The target is a DUF433 domain-containing protein from Terriglobia, possibly a single domain of it, with the sequence: MASLDWSQCPAVESISGKVSGAWVFRDTRMPVSIVFENLEAGLTVEEVMEEFDVTRDQLNAVLEFVAHSLEAPPPVSTLTGSSPSADARSL

The binder is a 122-residue nanobody (VHH) that starts as: QVQLQESGGGLVQPGGSLRLSCSASGSILIILDMGWYRQALGKQRELVANIDFRGTINYIDSVKGRFTISRDNAKNMVYLQMNSLKPEDTAVYFCNAEVLLRGSGGYGGDYWGQGTQVTVSS

The site on the target combines helical residues (S33, I34, E37, N38, E50, E51 and F52) with loop residues (V19, S20, A22, R29, M30, P31 and D53), a mixture of nonpolar, polar and charged side chains. Residues are numbered sequentially along each chain, not by an antibody scheme. All the structures and effects described here are computed predictions, and none has been checked by experiment.

Every substitution is made in the binder, and each variant is compared with the parent sequence, meaning the best design so far. At the outset this is the starting nanobody, which cannot be placed on the target with any certainty.

L29A, in CDR1, leaves predicted binding essentially unchanged. Alanine removes most of a nonpolar side chain, but neither version has a well-defined position on the target, so there is no identifiable contact to lose. The parent sequence keeps its leucine.

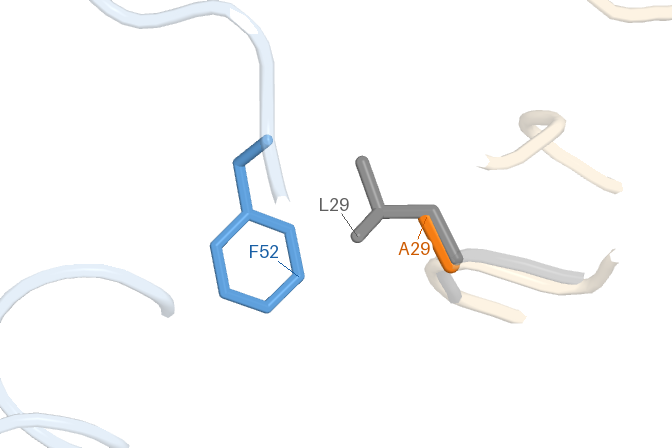
L29A near target F52, with the old binder laid onto the new pose; in the close-ups the old side chain is gray, the new one orange and target residues blue. Dashes in these pictures mark polar contacts in a single prediction; the text goes by what most predictions agree on, which may be fewer bonds.

G108D, in CDR3, also ranks about level with the parent sequence. Aspartate adds a negative charge and restricts a flexible backbone, yet the placement remains uncertain, and the substitution is not kept.

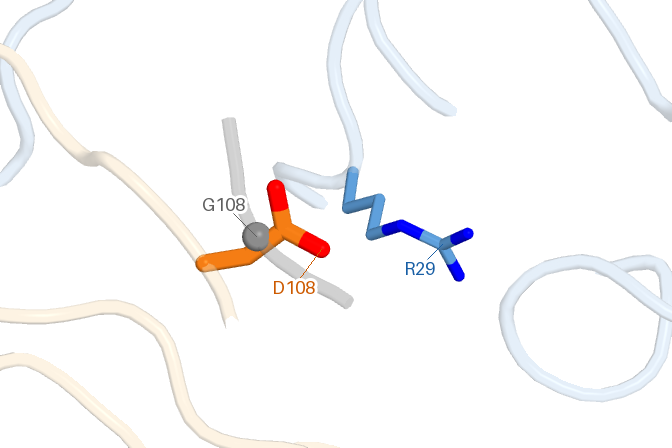
G108D, shown with target R29.

With L29I+L32W, both in CDR1, predicted affinity falls. One leucine becomes branched closer to the backbone and the other gives way to a large aromatic ring. Without a reliable complex, neither change can be singled out as the cause.

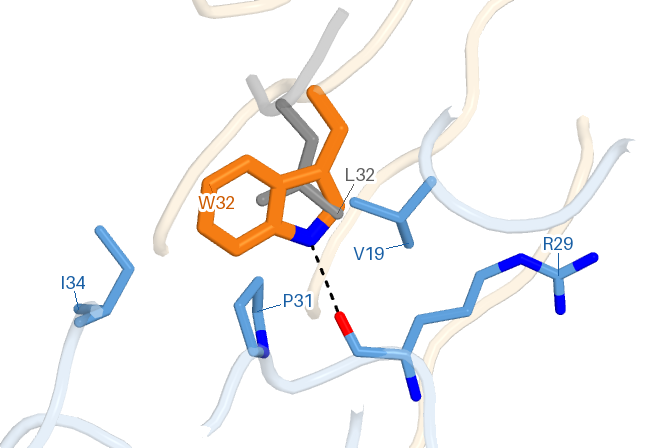
L32W, shown with target V19, R29, P31 and I34.

E98Y+G105Y, in CDR3, ranks lower than the parent sequence. Tyrosines often serve well in antibody interfaces, but replacing an acid and a glycine with them produces no settled binding mode here, and there are no contacts to explain the decline.

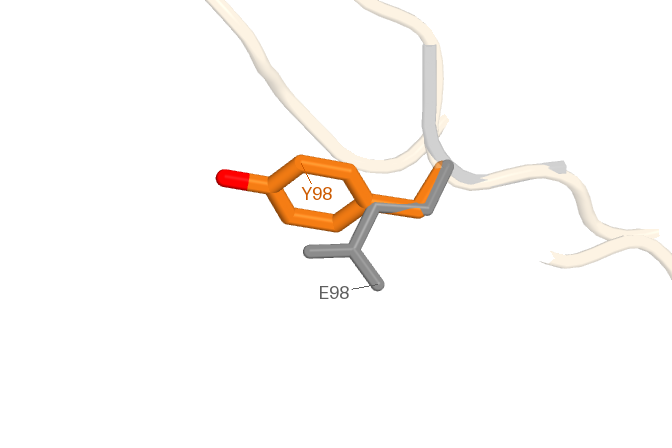
E98Y, with the old binder laid onto the new pose and no target residue close enough to be drawn.

L32D, in CDR1, is predicted to weaken binding. The placement is still unresolved, so any explanation is tentative, but a carboxylate is costly to bury and may be a poor replacement for a nonpolar side chain here.

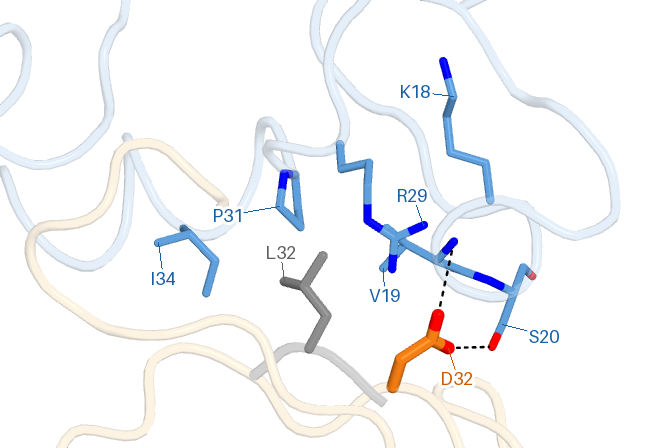
L32D, shown with target K18, V19, S20, R29, P31 and I34.

For L32P+D110Q, the predicted effect is negative. Proline constrains the CDR1 backbone and glutamine removes a charge from CDR3, with no dependable structure to separate their effects. Every variant that replaces binder L32 has ranked lower, which suggests that leucine suits the position. The starting sequence remains the parent.

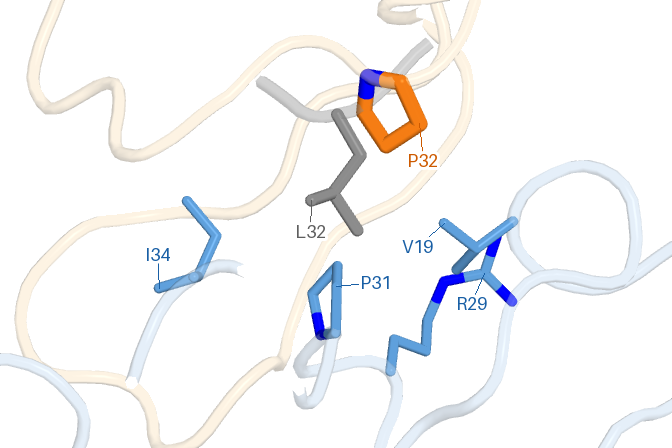
L32P, shown with target V19, R29, P31 and I34.

With R54Y, in CDR2, predicted affinity rises. The nanobody now takes up a defined position, with the tyrosine lying against target S20 and A22. These small loop residues offer no negative charge to pair with arginine, and a neutral, less flexible side chain probably settles against them more readily. This variant becomes the parent sequence.

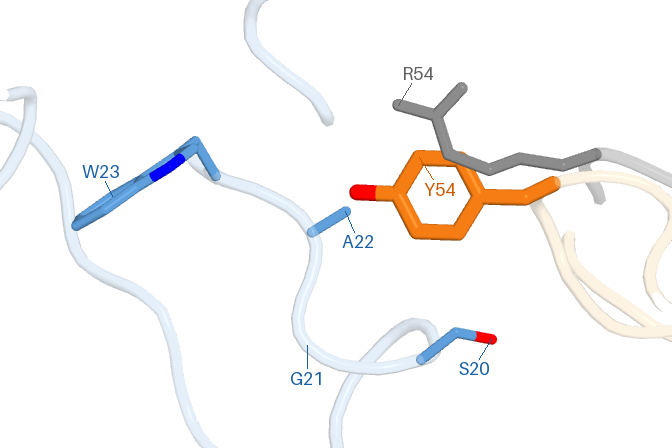
R54Y near target S20, G21, A22 and W23, with the old binder laid onto the new pose.

I30Y+G105P is predicted to strengthen binding. In CDR1, the tyrosine touches target I34 and F52 just as the isoleucine does, but presents a broader surface. In CDR3, the glycine's backbone hydrogen bond to target D53 gives way to contact between the proline ring and target F52 and D53. A better nonpolar fit around target F52, or a stiffer loop, could account for the gain, although the share of each substitution is unknown. Both are carried forward.

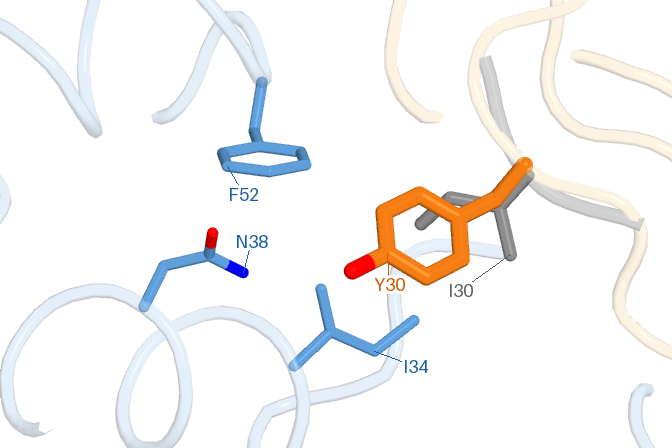
I30Y, shown with target I34, N38 and F52.

F53L, in CDR2, ranks far lower than the parent sequence. The phenylalanine rests on target V19, A22, P31 and I34, while its backbone forms a hydrogen bond to target S20. With leucine, the complex is no longer well defined. In this arrangement of the loop, the smaller side chain apparently cannot stand in for a ring that spans the nonpolar patch.

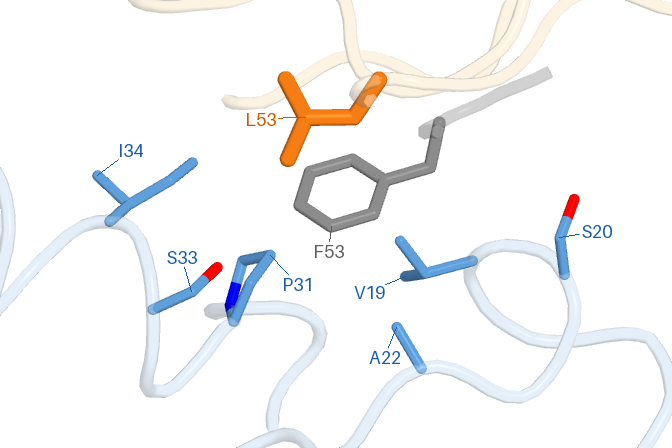
F53L, shown with target V19, S20, A22, P31, S33 and I34.

F53D, at the same CDR2 position, makes predicted binding much weaker. Again the nanobody loses its defined placement. Aspartate both gives up the ring's contacts and brings a charge to a largely hydrocarbon surface, where little would compensate for its loss of water. The parent sequence retains phenylalanine.

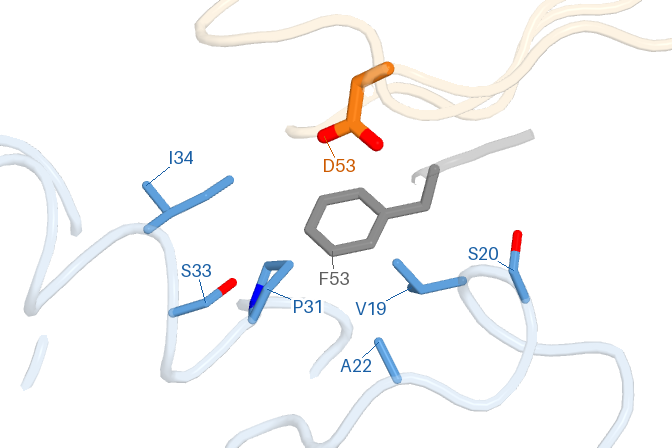
F53D near target V19, S20, A22, P31, S33 and I34, with the variant laid onto the earlier design's pose.

With D52N+F53L, both in CDR2, predicted affinity rises sharply. Binder D52 simply rests against target S20, whereas the asparagine touches target V19 and S20 and forms a hydrogen bond to the V19 backbone. An amide can donate a hydrogen bond to a backbone carbonyl, which a charged carboxylate cannot. The leucine covers only target P31 and I34, a smaller area than the phenylalanine reaches.

The nanobody also shifts on the target. Binder D33 now meets target V19 and forms hydrogen bonds to both the backbone and the side chain of target S20, while binder Y54 leaves S20 and binder E98 loses its contact and hydrogen bond with target V19. Since F53L alone is strongly unfavorable, the asparagine seems to permit an arrangement in which leucine fits. D52N is not tested alone, so the gain belongs to the pair, and both enter the parent sequence.

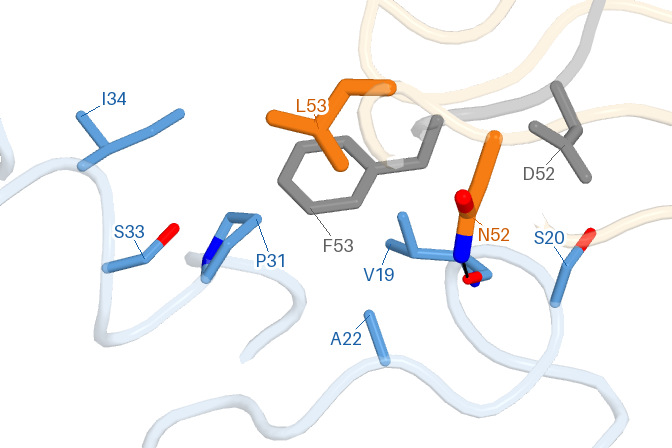
D52N+F53L, shown with target V19, S20, A22, P31, S33 and I34.

L29A+S104R, in CDR1 and CDR3 respectively, has a negative predicted effect. Binder L29 lies against target E51 and F52, and alanine makes no lasting contact. The arginine only grazes target E51, replacing a serine that has no regular partner. Elsewhere, binder L100 loses target F52 and binder Y107 loses target R29, which binder E98 now touches. Reduced coverage of target F52 is a plausible cause, and the pair is dropped.

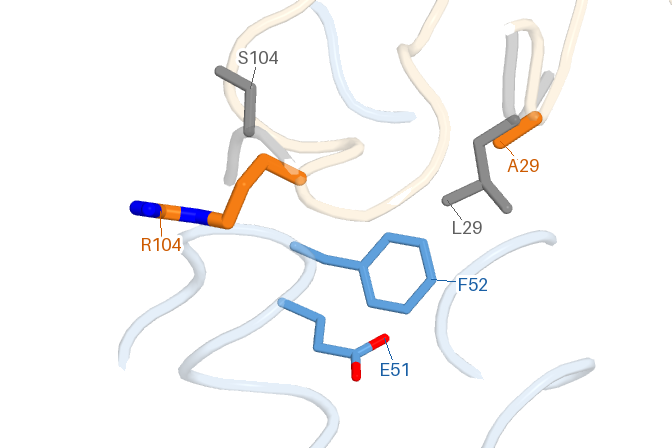
L29A+S104R, shown with target E51 and F52.

S104R alone has no appreciable predicted effect. Neither serine nor arginine holds a steady contact from this CDR3 position, so the added positive charge seems to gain nothing from the target's nearby acids. Serine stays, and suspicion for the preceding decline falls on L29A.

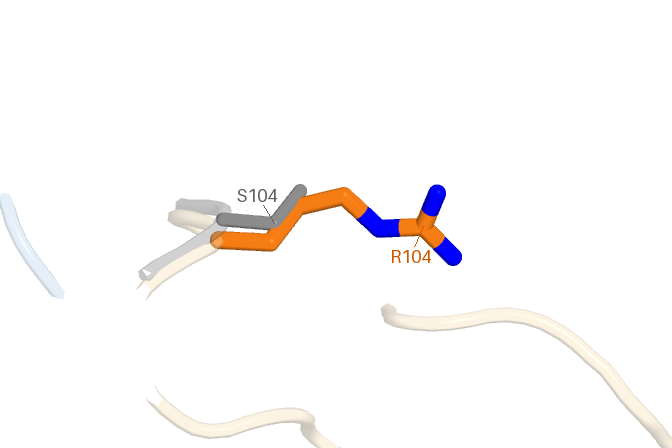
S104R, with no target residue close enough to be drawn.

With L101F, in CDR3, predicted binding is weaker. Both side chains merely brush target E51, so the ring adds no useful contact, while binder Y107 loses its hold on target R29. The bulkier residue may act indirectly by altering the shape of the loop.

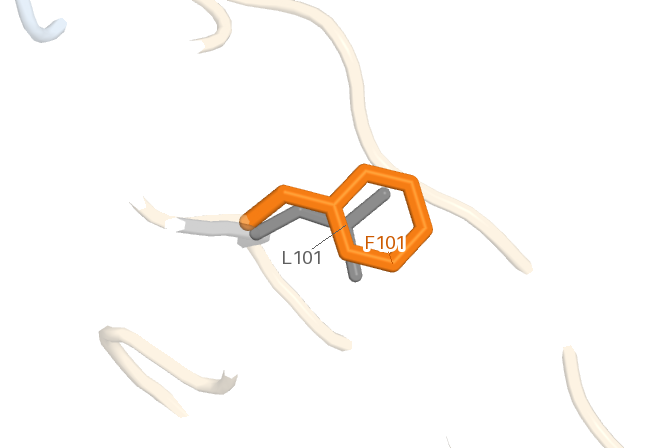
L101F, with no target residue close enough to be drawn.

Combining these CDR3 substitutions as L101F+S104R gives a large fall in predicted affinity. Neither new side chain engages the target steadily. Binder Y107 again loses target R29, and the backbone-to-backbone hydrogen bond between binder G106 and target E51 disappears too. An arginine that is tolerated alone thus appears to compound the disturbance from the phenylalanine. The parent sequence is unchanged.

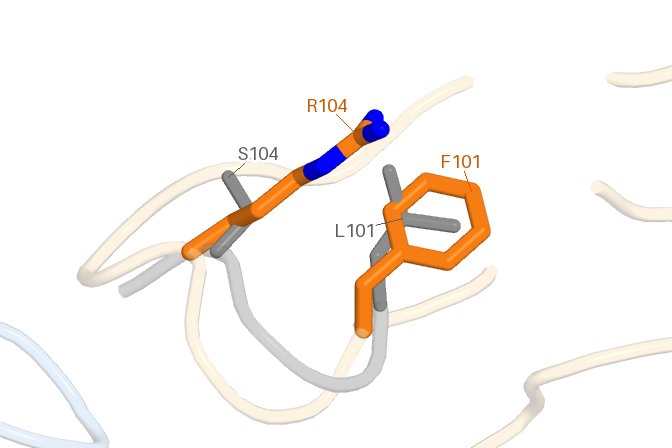
L101F+S104R, with no target residue close enough to be drawn.

L29A alone, made in the current parent sequence, ranks lower. Shortening this CDR1 side chain removes its contacts with target E51 and F52, and binder D33 also slips away from target V19. The same substitution is neutral in the starting sequence, probably because the leucine matters only once the nanobody is seated against the target.

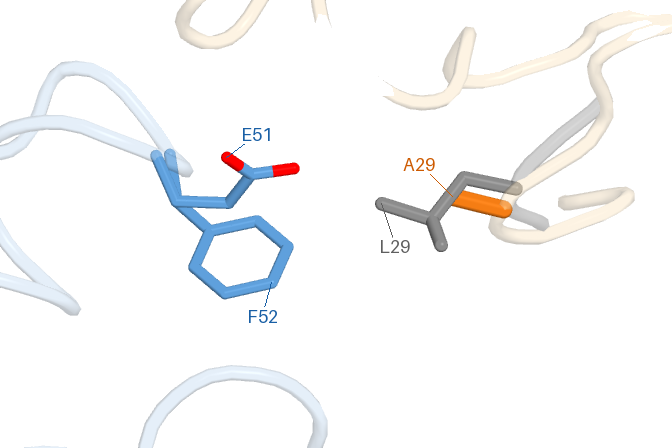
L29A, shown with target E51 and F52.

Y30H+L101F, in CDR1 and CDR3, is predicted to weaken binding greatly. In the parent sequence, binder Y30 lies against target I34 and F52 and forms a hydrogen bond to target N38, while binder L101 just reaches target E51. The variant cannot be placed reliably. Histidine is shorter and more polar than tyrosine and may fail to serve both of its roles. The loss exceeds that of L101F alone, but Y30H is not tested separately.

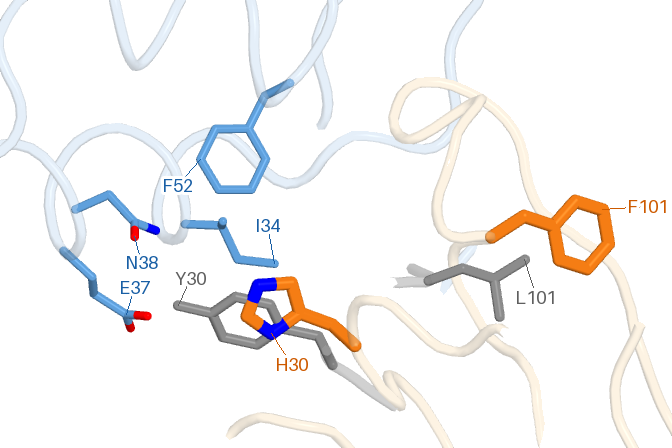
Y30H+L101F, shown with target I34, E37, N38 and F52.

For N52K, in CDR2, the predicted effect is strongly negative. The asparagine sits against target V19 and S20, with its hydrogen bond to the V19 backbone, and with lysine the defined binding mode is lost. A long, charged side chain probably cannot fit where a compact amide does, so asparagine stays.

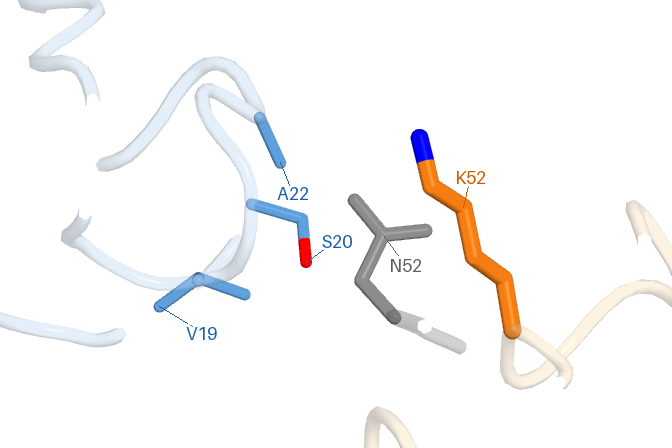
N52K, shown with target V19, S20 and A22.

Y54H, in CDR2, ranks higher than the parent sequence. The tyrosine touches target A22 and S33 and forms a hydrogen bond to S33, and histidine keeps only the hydrogen bond. The contacts alone do not explain the gain, although a smaller polar ring may suit the shifted interface better. The substitution is kept.

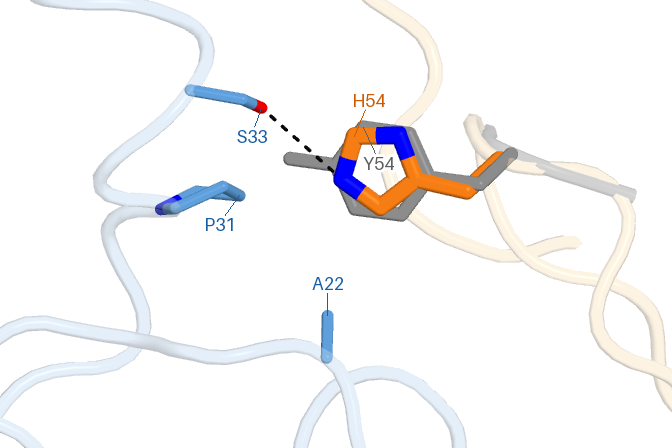
Y54H, shown with target A22, P31 and S33.

The best design overall carries I30Y+D52N+F53L+R54H+G105P. It ranks far higher than the start and has a confidently modelled interface. Its sequence is: QVQLQESGGGLVQPGGSLRLSCSASGSILYILDMGWYRQALGKQRELVANINLHGTINYIDSVKGRFTISRDNAKNMVYLQMNSLKPEDTAVYFCNAEVLLRGSPGYGGDYWGQGTQVTVSS

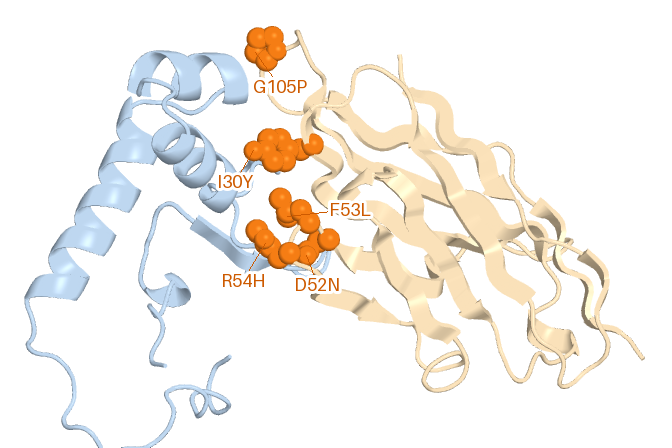
The whole final complex, with the target pale blue, the binder pale orange and the side chains that differ from the start as orange spheres.

The predictions favor a binder that covers this target's nonpolar patches and places compact polar groups beside them. Around target F52, this means leucines at binder positions 29 and 100, the latter also touching target M30, and a tyrosine at 30 that reaches target I34 and forms hydrogen bonds to target E37 and N38. Binder L32 covers target V19 and P31, and binder L53 covers target P31 and I34, with leucine at 53 favored only alongside asparagine at 52.

On the polar side, binder N52 forms a hydrogen bond to the target V19 backbone, binder D33 and N50 to target S20, and binder H54 to target S33. In CDR3, E98 makes a salt bridge with target R29, Y107 lies against that same arginine, and the G106 backbone pairs with that of target E51, although these roles rest mainly on the modelled structure.

The predictions argue against shortening binder L29, putting an acid at 32 or 53, placing lysine at 52, or introducing phenylalanine at 101, especially with arginine at 104. They also show that a side chain's value depends on its neighbors and on how the nanobody sits, so a substitution is best judged in the sequence that will carry it.